# Shaping a minibinder for a bacterial DUF3024 protein

The target is a bacterial DUF3024 domain-containing protein.

Target sequence: MALPVLTKRLVEIKLGAYCEKRIPHHARDQVRLSYVIRGNSVTLNEERIAFSQPGTWVTVPIAQFRYEDNGSWGLFCSDRNSKWHRYHQAKPSRDLDTLLAALDADQTGIFWG

Starting binder: SEEEELEKIFKRVINYIEIVFDDKDVEKFIDLLERKYEARKKDKEKKEELIEELRELVEDKPPRYHDLLDDIVELLQ

The predicted pose of the binder on its target:
């Protein structure tokens, strides 16, 4: 199912701000954050220059937020096989800001290292 | 030249790591990368030793470290 219209706009505002804030401006020619909304899922990606192929950008998934019909969000992390698993250190939340804070705190180091 | 282009790319890898990674192992990772790049020029056997140390260092790190190591291995082949 697709996100409700107002929920999608909220994602665009909040994820846009997160991506802008996390990467220093002077690094933007080498690395940036982006997000992709597909259905009820929002995937946060890191983009960087492919260092072995100059001029090519490589995209690596960092985290995924999943919206449920009850209005709650879940936070998911990727494993080495590109499979998503629930991030158990953060409970599902109706408040996306709560999950963004958990992502940024990264208690286990699984998102940012 | 090709060697000049490779040097530019390698310096960008170092800069990327210094700018975006706050991990406490960043200094060790950068040191290994610099020594591996110099070994690429001089000594294949030492290059392979340094690659193995990098693999051990990133073994328990998030996927983006593995992607970076793959780029480094490709760059220095």
């Amino acid at each position: 199912m697709a996100l409700p219209v107002l929920t999608k706009r909220l994602v665009e505002i909040k994820l846009g701000a997160y991506c802008e804030k996390r990467i220093p401006h002077h690094a933007r020619d080498q690395v940036r954050l982006s997000y992709v909304i597909r259905g009820n899922s929002v995937t946060l990606n890191e983009e960087r220059i492919a260092f072995s192929q100059p001029g090519t950008w490589v995209t690596v998934p960092i985290a995924q937020f999943r919206y449920e019909d009850n209005g709650s969000w879940g936070l998911f992390c990727s494993d080495r096989n590109s499979k998503w698993h629930r991030y158990h250190q953060a409970k599902p939340s109706r408040d996306l800001d709560t999950l963004l804070a958990a992502l940024d705190a990264d208690q286990t180091g699984i998102f940012w290292g | 030249s090709e060697e000049e282009e490779l040097e530019k790319i390698f310096k960008r890898v170092i800069n990327y790591i210094e700018i975006v990674f706050d991990d406490k192992d960043v200094e060790k990772f950068i040191d290994l990368l610099e020594r591996k790049y110099e070994a690429r020029k001089k000594d294949k056997e030492k290059k392979e030793e340094l690659i193995e140390e990098l693999r051990e260092l990133v073994e328990d790190k998030p996927p983006r470290y593995h992607d970076l190591l793959d780029d480094i291995v490709e760059l220095l082949q």

All structures and effects on binding here are computed, and none has been tested experimentally.

## 1. Val20Trp, His66Asp and Asp71Ser

Does a variant with Val20Trp, His66Asp and Asp71Ser bind less or more avidly than the starting binder? About equally, by prediction. With or without these swaps in helices 1 and 4, the binder has no reliable placement on the target, so the start remains the running best.

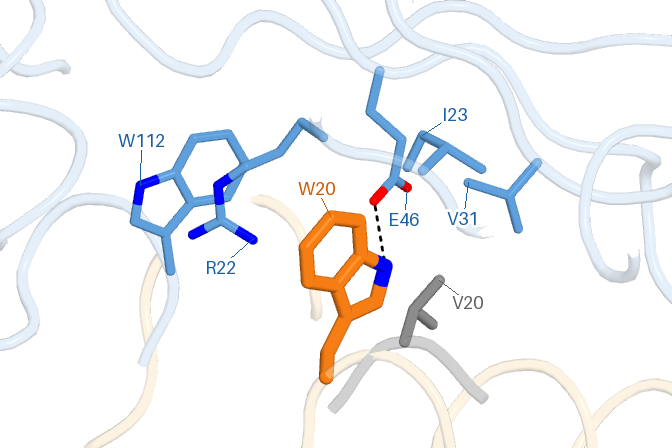
Val20Trp, with the old side chain in gray, the new in orange, and target residues including Val31, Glu46 and Trp112 in blue. In every panel, a dashed line is a polar contact in that particular model; the text counts only contacts that most of the models share.

## 2. Arg12Pro, Ile19Leu and Pro62Ala

Would Arg12Pro, Ile19Leu and Pro62Ala make a stronger or weaker binder? Weaker, the prediction says. Proline may disturb helix 1, but neither design docks convincingly, so contacts offer no explanation.

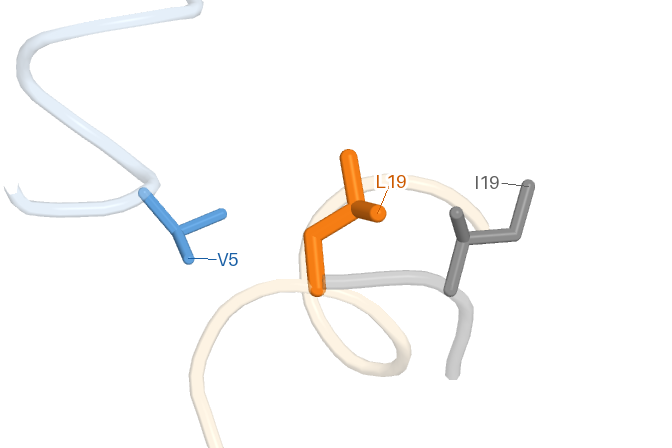
Ile19Leu near target Val5, with the old binder laid onto the new pose.

## 3. Pro62Leu, Leu68Trp and Asp71Tyr

Suppose the binder takes Pro62Leu in a loop, plus Leu68Trp and Asp71Tyr in helix 4. What happens to binding? It is expected to weaken. There is still no trustworthy interface, and none of these bulkier side chains can be singled out.

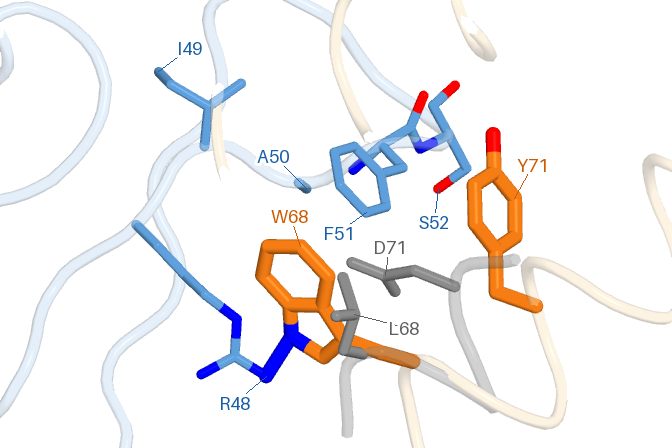
Asp71Tyr and Leu68Trp beside target Arg48 through Ser52.

## 4. Ile9Arg

Does the Ile9Arg variant bind less or more avidly than the running best? Far more avidly, as modeled. A well-defined complex appears, in which binder Arg9, on helix 1, hydrogen-bonds to the backbone of target Phe51 and rests against target Pro54.

Arginine is long and donates hydrogen bonds, so it may engage this target loop in a way isoleucine cannot. This variant becomes the running best.

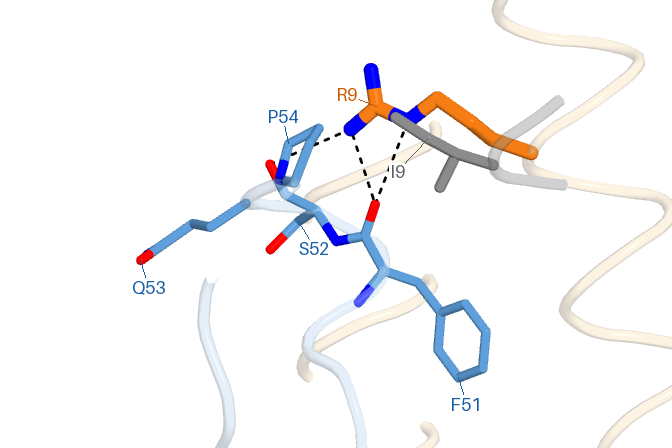
Ile9Arg beside target Phe51, Ser52, Gln53 and Pro54.

## 5. Tyr65Gln, Asp71Asn and Glu74Ala

With Tyr65Gln, Asp71Asn and Glu74Ala in helix 4, would you call the binder stronger or weaker? Much weaker in the prediction, and its placement becomes uncertain.

Beforehand, binder Tyr65 touches target Gly113, and binder Glu74 touches target Ser52. Binder Asp71 forms a salt bridge with target Arg48 and hydrogen bonds with target Phe51 and Ser52. Neutral asparagine cannot keep that salt bridge, a plausible cost, though the other swaps may share the blame.

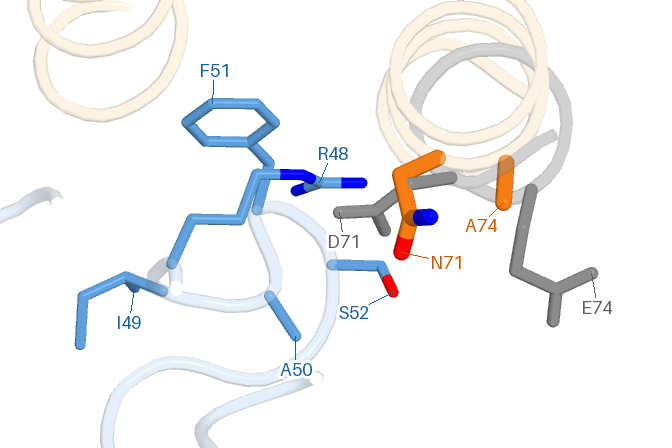
Asp71Asn and Glu74Ala beside target Arg48 through Ser52.

## 6. Tyr16Phe, Leu68Ala and Glu74Ala

What would happen to binding with Tyr16Phe, Leu68Ala and Glu74Ala? It is predicted to weaken. Binder Phe16 keeps tyrosine's contacts with target Val31, Arg48 and Phe51. However, binder Ala68 only grazes target Phe51, where leucine sits snugly, and Ala74 hardly reaches target Ser52.

Binder Ile72 picks up contact with Phe51, but the thinner packing at the alanines may outweigh that.

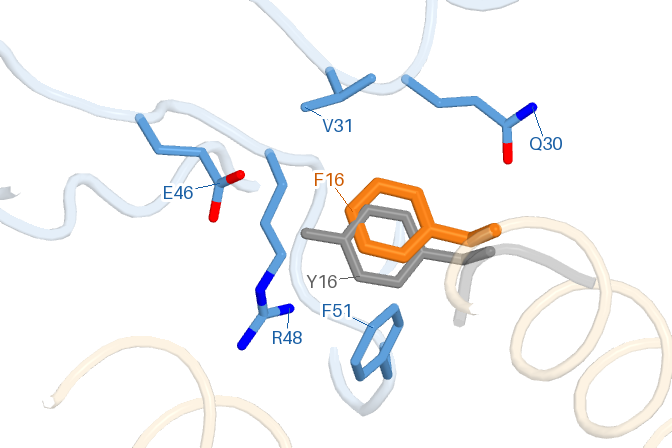
Tyr16Phe among target residues including Val31, Arg48 and Phe51.

## 7. Leu68Val

Does the Leu68Val variant hold the target less or more tightly? Far less tightly, according to the prediction, with no dependable docking left. Leucine's reach from helix 4 to target Phe51 may matter. Size cannot be the whole story, since the variant containing the smaller Ala68 still docks; valine's branched shape, less suited to helices, could contribute.

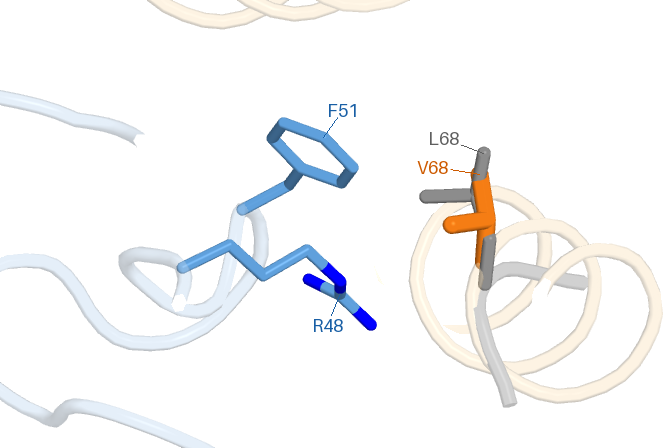
Leu68Val beside target Arg48 and Phe51.

## 8. Tyr16Phe

If Tyr16Phe is made alone, is the binder stronger or weaker? Stronger, as computed, and the swap joins the running best. This helix 1 ring still lies against target Val31, Arg48 and Phe51, and now meets Gln30 too.

Losing the hydroxyl probably suits the partly greasy surroundings. The result also points to the alanines as the trouble in variant 6.

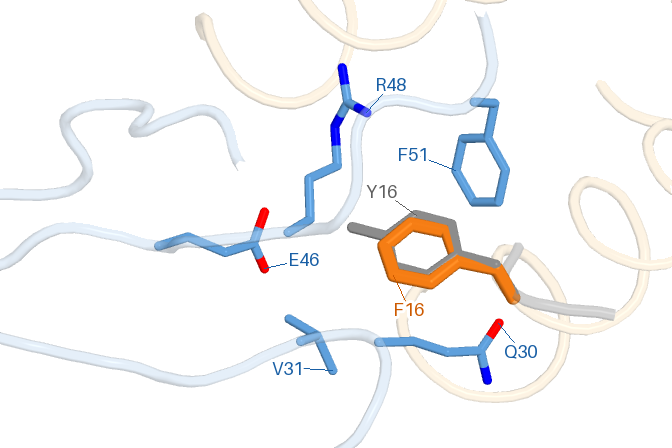
Tyr16Phe with target Gln30, Val31, Glu46, Arg48 and Phe51.

## 9. Pro62Glu

Suppose Pro62Glu enters the loop before helix 4. How does binding respond? It is expected to fall sharply, and no reliable complex remains. Binder Pro62 nestles against target Ile110, Phe111, Trp112 and Gly113. Glutamate would bring charge to this hydrophobic patch and loosen the binder loop, either of which could explain the loss.

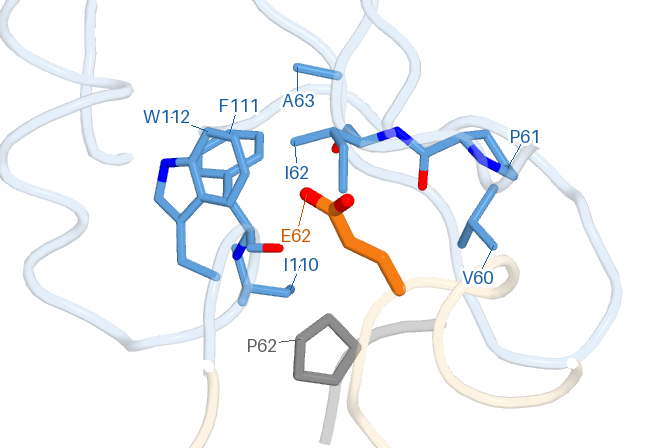
Pro62Glu laid onto the earlier pose, near target residues including Ile110, Phe111 and Trp112.

## 10. Ile19Met

Is binding less or more avid with Ile19Met in helix 1? Less avid, by prediction. Methionine settles against target His26 and Ala27, which isoleucine only brushes, but binder Asp67 loses its salt bridge to target Arg48. Closer contact in one place may shift the fit elsewhere.

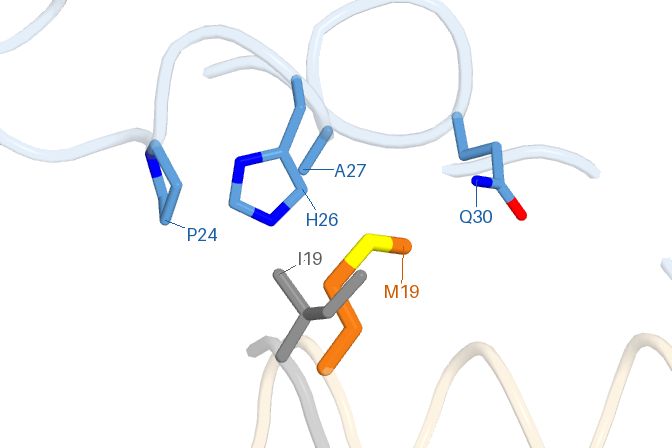
Ile19Met beside target Pro24, His26, Ala27 and Gln30.

## 11. Val13Ala, Ile19Met and Glu45Lys

Would Val13Ala, Ile19Met and Glu45Lys together give a stronger or weaker binder? A stronger one is predicted, and all three carry forward. Binder Ala13 keeps valine's contact with target Phe51, Met19 leans on target Ala27, and position 45, in helix 3, has no lasting target contact before or after.

Since Ile19Met alone scores worse, the gain presumably depends on one or both companions. The contacts do not show how.

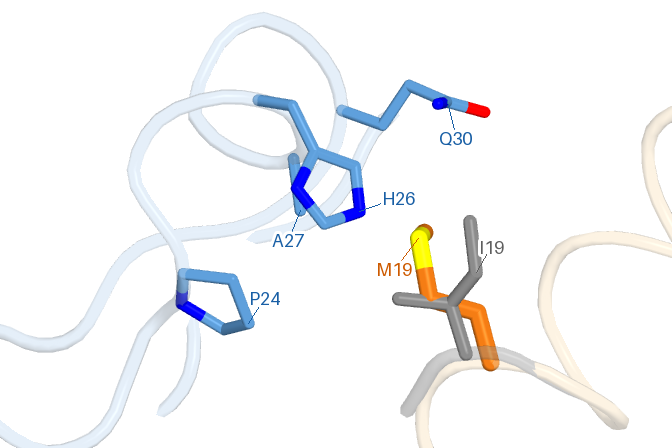
Ile19Met with target Pro24, His26, Ala27 and Gln30.

## 12. Arg9Leu, Phe16Asp and Glu74Tyr

Suppose Arg9Leu, Phe16Asp and Glu74Tyr are introduced. What becomes of binding? Predicted binding drops steeply, and the binder's position is no longer clear.

In the running best, Arg9 touches target Pro54, Glu74 touches target Ser52, and Phe16 sits against target Val31, Arg48 and Phe51. Removing the helpful arginine and trading an aromatic ring for a small acid are both plausible causes, but their effects cannot be separated here.

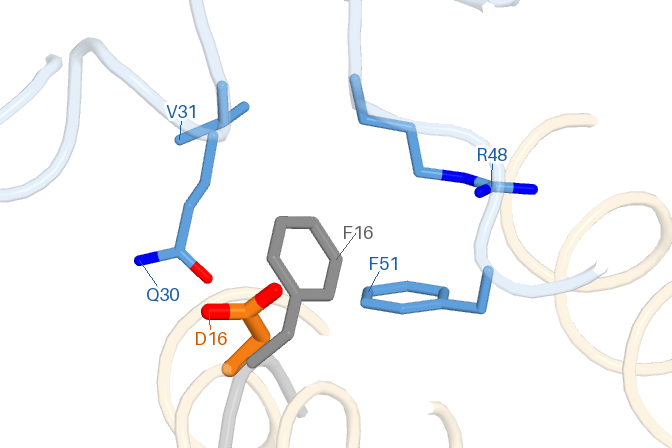
Phe16Asp laid onto the earlier pose, with target Gln30, Val31, Arg48 and Phe51.

## 13. Glu7Lys

Does the Glu7Lys variant bind less or more avidly than the running best? Far less avidly in the model, with no credible docking. Binder Glu7, in helix 1, has no persistent target contact, so the interface does not explain why this charge reversal costs so much.

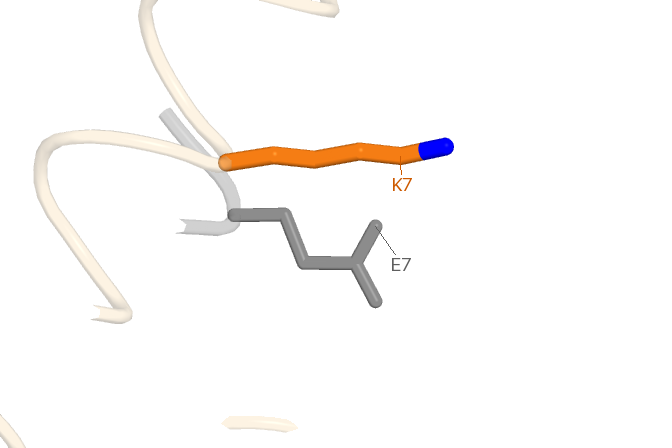
Glu7Lys, with no target residue close enough to draw.

## 14. Leu6Ile, Val20Phe and Glu27Lys

With Leu6Ile, Val20Phe and Glu27Lys, would you expect a stronger or weaker binder? Stronger, as modeled, making this the running best. Binder Val20 only skims target Val31 and Glu46, whereas Phe20 presses against target Ala27 and Val31. Binder Met19 gives up its contact with Ala27.

The larger ring may cover this hydrophobic spot better. Binder positions 6 and 27 make no steady target contact, but they change too, so Phe20 cannot take sole credit.

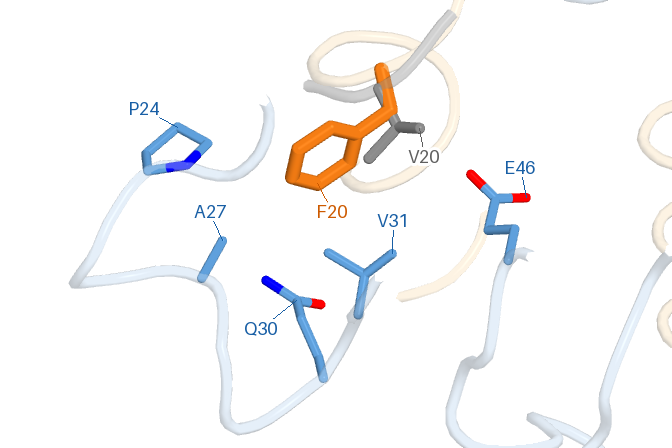
Val20Phe among target residues including Ala27, Val31 and Glu46.

## 15. Asp71Ile

What would Asp71Ile do to binding? It is predicted to weaken greatly, leaving no well-defined complex. Binder Asp71 lies against target Arg48, Ala50 and Phe51. It pairs with Arg48's charge and hydrogen-bonds to Ser52 and to the backbone of Phe51 and Ser52. Isoleucine's side chain can make none of these polar bonds, which likely accounts for the loss.

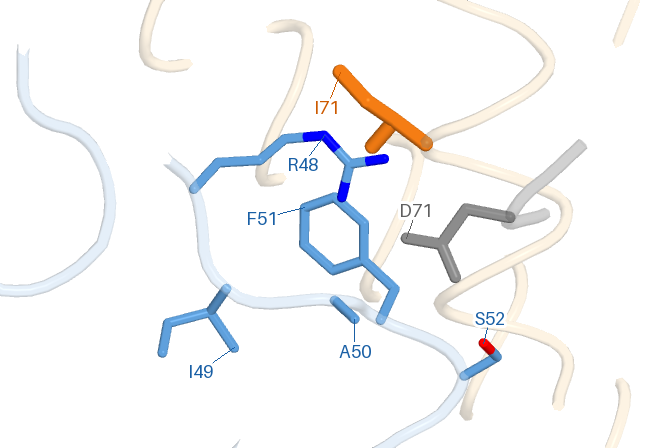
Asp71Ile laid onto the earlier pose, beside target Arg48 through Ser52.

## 16. Phe21Met

Does Phe21Met, in the loop after helix 1, make binding less or more avid? Less avid, as computed. Binder Phe21 has no sustained target contact, and methionine merely grazes target Trp112. The ring may support the binder's own shape, but the contacts leave the cause open.

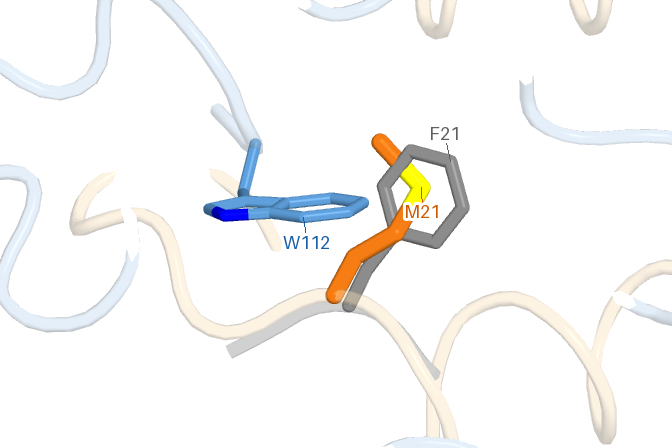
Phe21Met near target Trp112.

## 17. Asp67Ala

If Asp67Ala is made in helix 4, is the binder stronger or weaker? Neither; predicted binding is comparable, and the running best stays.

The salt bridge to target Arg48 and the contact with target Val60 give way to a hydrogen bond from Ala67's backbone to Arg48. Binder Phe20 gains contact with target Pro24, while binder Pro62 loses target Trp112. These changes may offset each other, and this salt bridge appears dispensable.

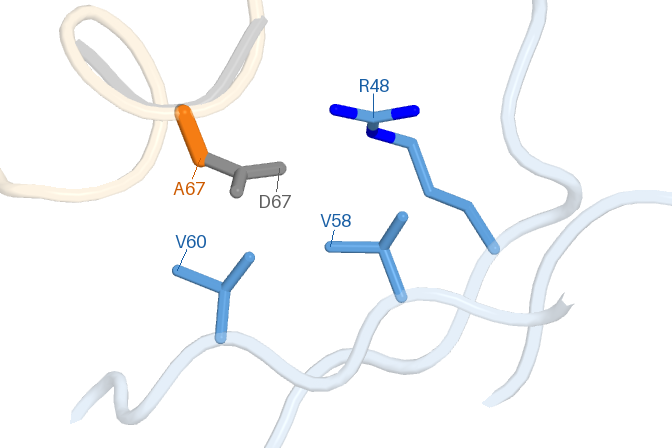
Asp67Ala beside target Arg48, Val58 and Val60.

## What this target wants

The overall best is variant 14, predicted to bind far better than the start, with a confidently modeled interface. It carries Leu6Ile, Ile9Arg, Val13Ala, Tyr16Phe, Ile19Met, Val20Phe, Glu27Lys and Glu45Lys.

Final binder: SEEEEIEKRFKRAINFIEMFFDDKDVKKFIDLLERKYEARKKDKKKKEELIEELRELVEDKPPRYHDLLDDIVELLQ

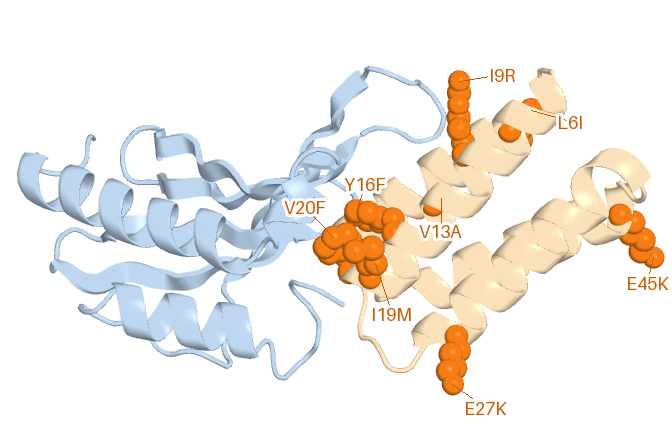
The final complex, with the target pale blue, the binder pale orange, and side chains that differ from the start as orange spheres.

The predictions favor surrounding target Phe51 with binder helices 1 and 4, through Arg12, Ala13, Phe16, Leu68, Asp71 and Leu75. On the binder, they favor phenylalanine over tyrosine at 16, leucine at 68, and aspartate at 71 to engage target Arg48 and the nearby loop. Arginine at 9 brings the largest gain, although it ends up touching only target Pro54. Phenylalanine at 20 looks useful, with less direct support.

At the target's tail, binder Pro62 covers Ile110 through Gly113. Binder Arg64, never swapped, hydrogen-bonds to the backbone of target Trp112 and forms a salt bridge with target Glu46.

The predictions argue against glutamate at binder position 62, valine at 68, isoleucine at 71, and Ile19Met on its own. They also favor keeping Glu7 and Phe21, so a residue without steady target contact is not necessarily free to change.